Researcher: The target is the bacterial large ribosomal subunit protein bL21: MTDKEKVKDAYAVVLTGGKQYMVKENDTVEVELLGAEAGEKIELDSVLALSDGKNLQVGNPVIKDAKVSCTVVDNIKGKKVINFKKKRRKGYKRKMGHRQNLTVLQVNSIK

The starting nanobody, numbered sequentially, is: ELQLVESGGGLVQAGGSLTVSCAASGRGVSVVDMAWSRQAPGKERELVAGILYDGRAEYADTVKGRFTISRDNAKNTLYLQMNSLKPEDTAMYYCAAVAVSTRNERPAHMYWGQGTQVTVSG

The predicted pose of the binder on its target:
Amino acid sequence: MTDKEKVKDAYAVVLTGGKQYMVKENDTVEVELLGAEAGEKIELDSVLALSDGKNLQVGNPVIKDAKVSCTVVDNIKGKKVINFKKKRRKGYKRKMGHRQNLTVLQVNSIK
Amino acid sequence: ELQLVESGGGLVQAGGSLTVSCAASGRGVSVVDMAWSRQAPGKERELVAGILYDGRAEYADTVKGRFTISRDNAKNTLYLQMNSLKPEDTAMYYCAAVAVSTRNERPAHMYWGQGTQVTVSG
């Protein structure tokens, strides 16, 4: 991560699906599957940190009343978790070869 | 993957000064922004001060003019210089950090330290 990236514009850190993501307005982000349909508007309300590029807010552990508004773009199967396909050519292994299901979100606004 | 360890807390008389610090260490992560929060007995945790990677800082109104937050990016260490301490400043002081993966900035995590106790008597 460059120094430029560390002092970038506004961001939020959100918790969803057991994972944390840094998101910015107008970003597209792939998160753990949310069970929402493409075109649906959703709000992520487990916001752990907010920065407007001048000021940092930090939750305990969640910032009250902070929300990230998103539109669901798609539900997809993600990248293969590891190079497990090459190992499968050498033998049968099924318990660790599954792709994660993901939801693609367009970030509309933060708080 | 990132550990935050606070130190420097203790007992101090009203009007006194104290510096608390927080050392951040870990592999595969880069620290972005950092903050101090505090929690007094029976109260909710509150943000005391935040500092961006480039050194820009903001403070809660209750500590402006008395507290100074700073950071040493080379050591990944955060400081809070507390002057003119009041009994109301008695609290457990917690270090917080936002960090991202050095390989992929998208995965980010909030990290919290265990806290260091500051007690202001008199």

Modeller: All structures and binding changes here are computed predictions, not measurements.

Researcher: The first mutant combines V32L and A35L in CDR1. V32 rests against target K6, while A35 only grazes target L56 and V58. Could the pair weaken the interaction?

Modeller: Yes, it is predicted to weaken it. No reliable pose emerges. The larger leucines may crowd the site, but their effects cannot be separated. The start remains the reference, the best design so far.

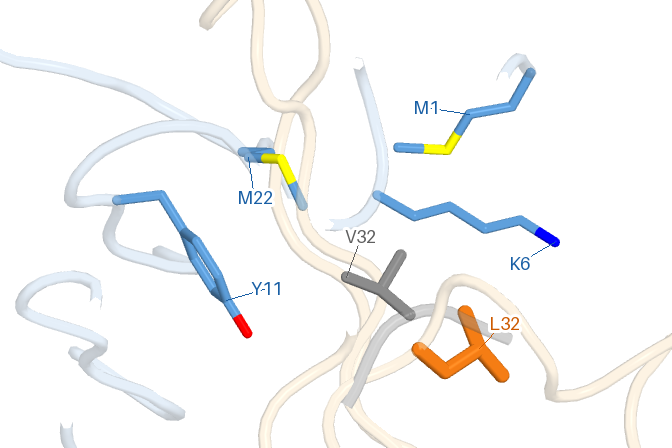
V32L is overlaid on the reference pose near target M1, K6, Y11 and M22, with the old side chain gray, the new one orange and target residues blue. Only one of the repeated predictions is pictured each time, with dashes for its possible hydrogen bonds; only those that persist from model to model count as bonds in the text.

Researcher: In CDR3, R106 hydrogen-bonds to the target's M22 backbone, forms a salt bridge with its D27 and touches its V29. Is binding diminished in the R106Q mutant?

Modeller: No, predicted binding is about the same. Q106 holds no consistent contact, but binder P107 now meets target Y21, which may compensate. The mutation is not kept.

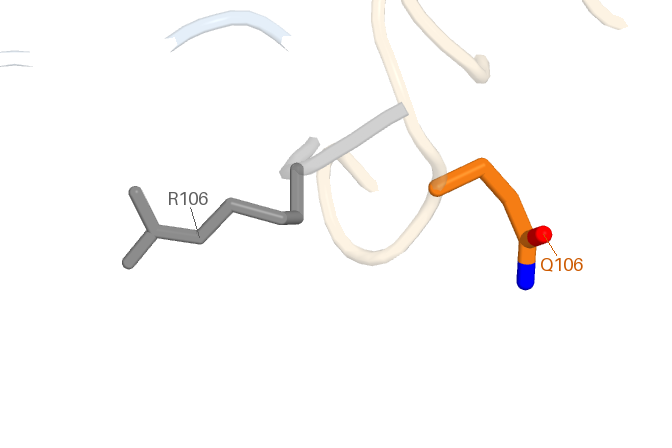
R106Q is shown with the old binder overlaid on the new pose and no target residue close enough to draw.

Researcher: V31 in CDR1 only brushes target K6. Would V31T make binding worse or better?

Modeller: Much worse, in the prediction, and the binder's placement becomes uncertain. So slight a contact does not explain so large a loss.

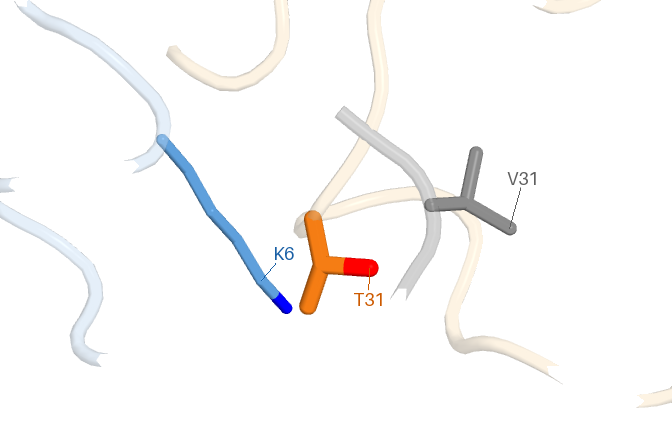
V31T is overlaid on the reference pose beside target K6.

Researcher: D33 in CDR1 hydrogen-bonds to target Y11 and touches target L56, while L52 in CDR2 leans on target K54. Could D33G with L52I weaken the interaction?

Modeller: Yes, it is expected to weaken it greatly, with no dependable pose. Glycine removes the hydrogen-bonding side chain and isoleucine moves a branch closer to the backbone. Either could contribute.

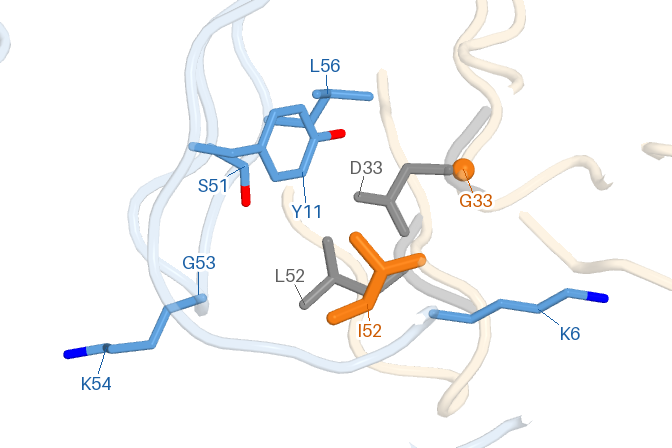
D33G and L52I are overlaid on the reference pose among target K6, Y11, S51, G53, K54 and L56.

Researcher: Is binding diminished when L52D alone replaces that leucine against target K54?

Modeller: Yes, modelled binding is diminished, and the pose is unresolved. Aspartate might seem a natural partner for lysine, but leucine probably uses the lysine's hydrocarbon stretch, which a short, charged group would cover poorly.

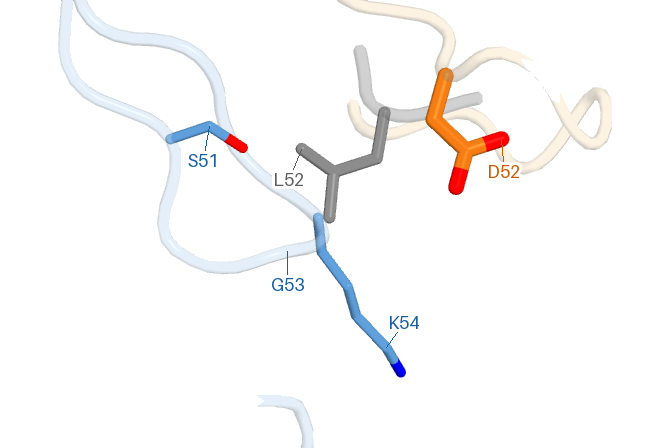
L52D is shown with target S51, G53 and K54.

Researcher: A108 in CDR3 sits against M22 on a target strand. Hypothetically, would A108F make binding worse or better?

Modeller: Far worse, by prediction. There is no trustworthy arrangement to inspect, but a phenyl ring may simply not fit where the loop runs close to the strand.

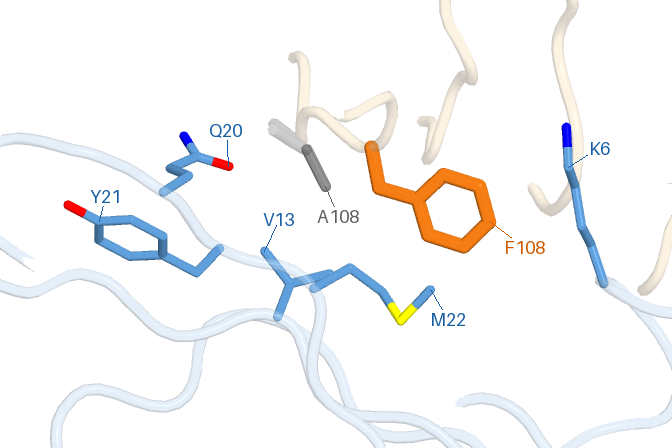
A108F is shown with target K6, V13, Q20, Y21 and M22.

Researcher: D33H with A108V changes both the aspartate bonded to target Y11 and the alanine against target M22. Could that weaken the interaction?

Modeller: Yes, a large weakening is predicted, without a clear binding position. Histidine may disrupt the hydrogen bond and valine may crowd the strand, but this mutant isolates neither.

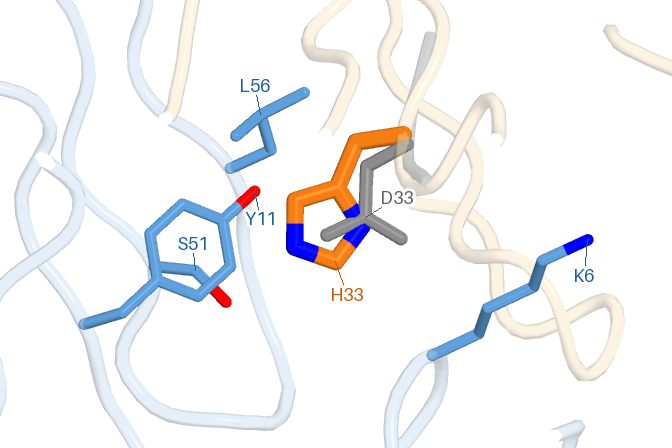
D33H is overlaid on the reference pose near target K6, Y11, S51 and L56.

Researcher: M110 in CDR3 lies on target L48, A49 and V58, and its backbone hydrogen-bonds to target Q20. Is binding diminished in M110S?

Modeller: Yes, it is computed to be diminished. The new contacts are uncertain, though serine is probably too small and polar to cover this hydrophobic patch.

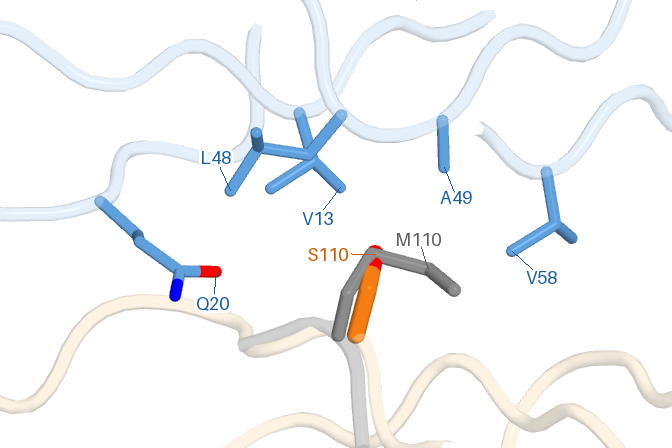
M110S is shown with target V13, Q20, L48, A49 and V58.

Researcher: Would M110W, putting a larger hydrophobic group on that same patch, make binding worse or better?

Modeller: Worse, according to the model, which finds no convincing pose. Taken with serine, this suggests that the site prefers a nonpolar side chain but has limited room for a rigid ring system.

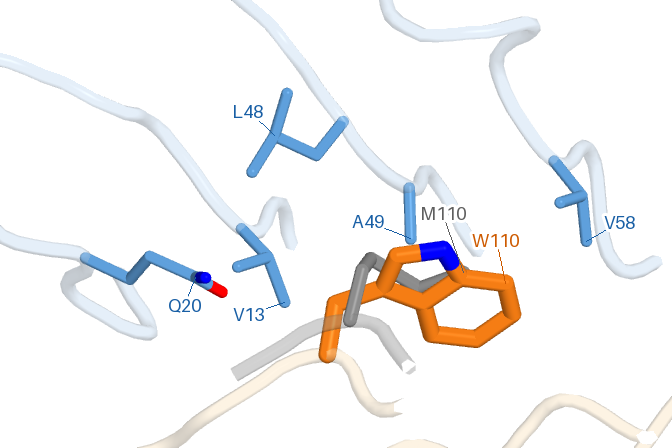
M110W is shown with target V13, Q20, L48, A49 and V58.

Researcher: V98 in CDR3 presses against target Y11. Could V98S weaken the interaction?

Modeller: Yes, weakening is predicted. The complex is poorly defined, but serine would plausibly give up the nonpolar contact that valine offers the tyrosine ring.

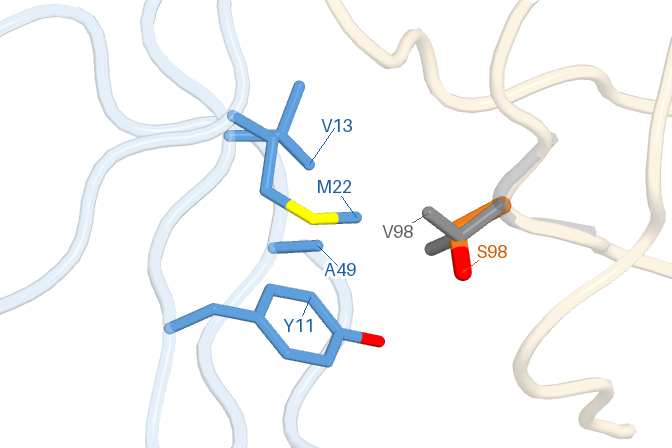
V98S is overlaid on the reference pose near target Y11, V13, M22 and A49.

Researcher: Back in CDR1, V32 touches target K6. Is binding diminished in V32T?

Modeller: Yes, expected binding is diminished, and no pose is secure. Threonine has nearly valine's shape, so the likely cost is exchanging a methyl group for a hydroxyl that needs a partner.

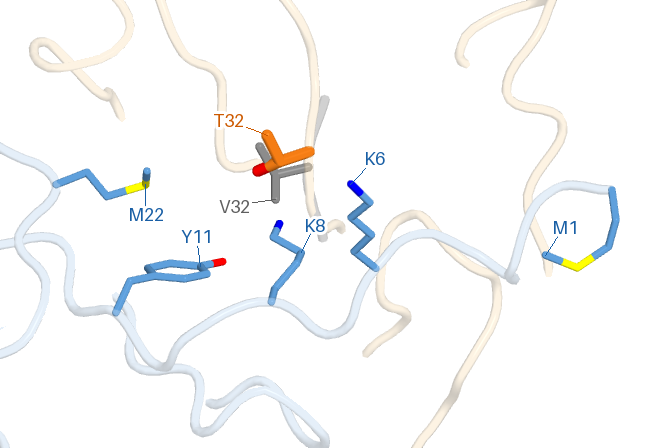
V32T is shown with target M1, K6, K8, Y11 and M22.

Researcher: Would D33Y alone, replacing the aspartate that meets target Y11 and L56, make binding worse or better?

Modeller: Much worse, as modelled, with no reliable placement. Every mutant that replaces D33 fares very badly, and this one isolates the position. A short hydrogen-bond acceptor seems to suit it. The reference is still the start.

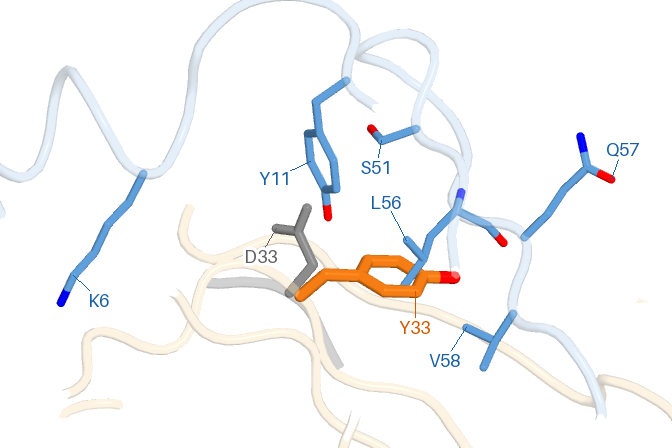
D33Y is overlaid on the reference pose among target K6, Y11, S51, L56, Q57 and V58.

Researcher: P107 in CDR3 makes only glancing contact with target Q20. Could P107L weaken the interaction?

Modeller: Unlikely; it is predicted to strengthen it greatly. L107 settles against target Y21, and binder A108 gains contact with target V13. Leucine probably gives the aromatic ring more nonpolar surface, and removing proline may let the loop follow the strand more closely. This mutant becomes the reference.

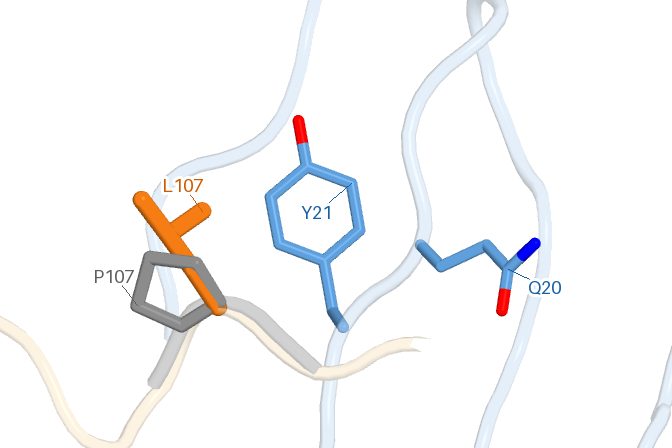
P107L is shown with target Q20 and Y21.

Researcher: E58 in CDR2 lies against N55 in a target loop. Is binding diminished when E58N is added?

Modeller: No, predicted binding is enhanced. N58 keeps that contact and adds a hydrogen bond to the backbone of target L56. The shorter amide, which can donate as well as accept hydrogen bonds, may suit that backbone better. Elsewhere, binder R45 gains a backbone hydrogen bond to target N60, and binder Y53 meets target D3. E58N joins P107L in the reference.

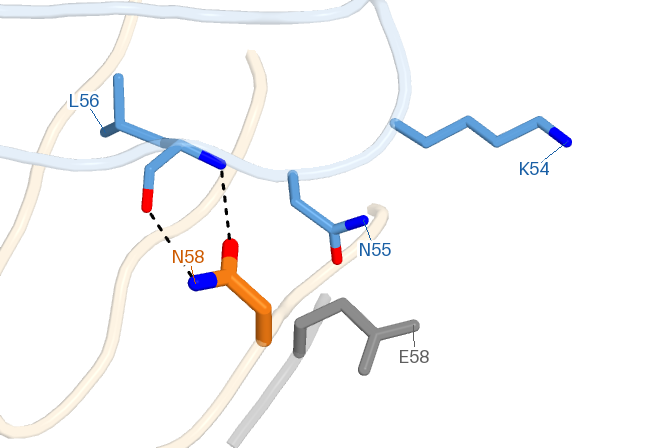
E58N is shown with target K54, N55 and L56.

Researcher: D54 in CDR2 touches target V7. Would D54N make binding worse or better?

Modeller: Neither, by prediction. N54 has no persistent contact. Binder R56 loses its hydrogen bond to the target's G53 backbone but meets target K54, and binder L52 reaches G53. These shifts may cancel out, and the reference keeps D54.

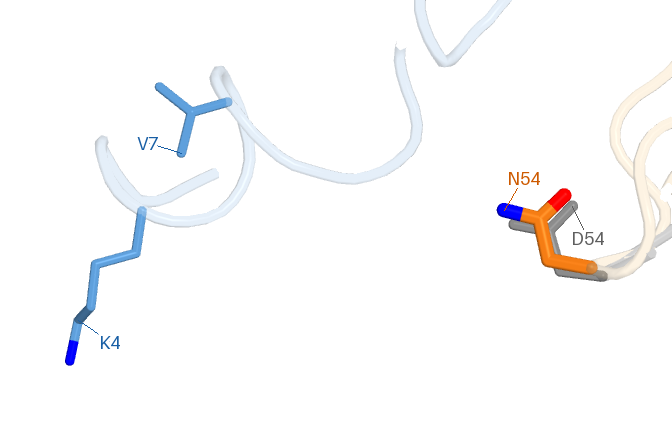
D54N is shown with target K4 and V7.

Researcher: In the reference, R106 pairs backbone to backbone with target M22 and forms a salt bridge with target D27. M110 covers target L48, A49 and V58 and bonds to target Q20. Could R106Q with M110V weaken the interaction?

Modeller: Unlikely; the pair is expected to strengthen it, and both are kept. Q106 retains the backbone pairing and trades the salt bridge for a hydrogen bond to the target's T28 backbone and contact with its V29. V110 keeps the backbone bond to Q20 and rests on target V13 and L48. Binder V32 gains target M22, while binder L47 and Y53 lose target V58 and D3, respectively.

Compact, nonpolar valine may fit where serine and tryptophan do not. However, M110V never appears alone, and R106Q is neutral in a different background, so neither can take the credit.

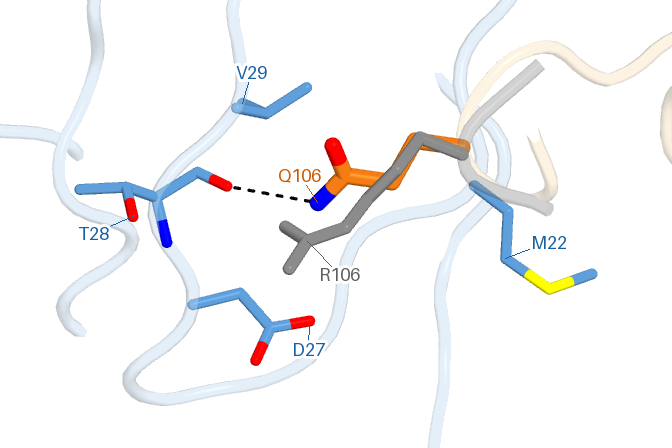
R106Q is shown with target M22, D27, T28 and V29.

Researcher: Which design is best overall?

Modeller: The one carrying E58N, R106Q, P107L and M110V. It is predicted to bind far better than the start, with a confidently modelled interface. Its sequence is: ELQLVESGGGLVQAGGSLTVSCAASGRGVSVVDMAWSRQAPGKERELVAGILYDGRANYADTVKGRFTISRDNAKNTLYLQMNSLKPEDTAMYYCAAVAVSTRNEQLAHVYWGQGTQVTVSG

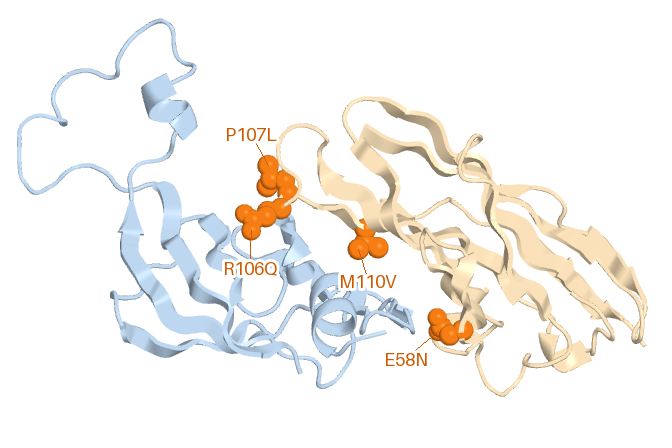
The whole final complex shows the target in pale blue, the binder in pale orange and the side chains that differ from the start as orange spheres.

Researcher: What does this target want from a binder?

Modeller: The predictions favor a CDR3 that lies along the target strand from Q20 to M22, held by backbone hydrogen bonds from binder positions 106, 108 and 110. The clearest gain is leucine at 107 against target Y21. Around it, they favor a small alanine at 108, a moderately sized nonpolar residue at 110 and valine at 98 against target Y11. Glutamine serves at 106, so the salt bridge to target D27 appears dispensable.

In the binder's other loops, they favor valines at 31 and 32, aspartate at 33 bonded to target Y11, leucine at 52 against target K54 and asparagine at 58 reaching the target's L56 backbone. They argue against aromatic bulk at binder positions 33, 108 and 110, small polar replacements at 31, 32, 98 and 110, and an acidic residue at 52, even with a target lysine beside it.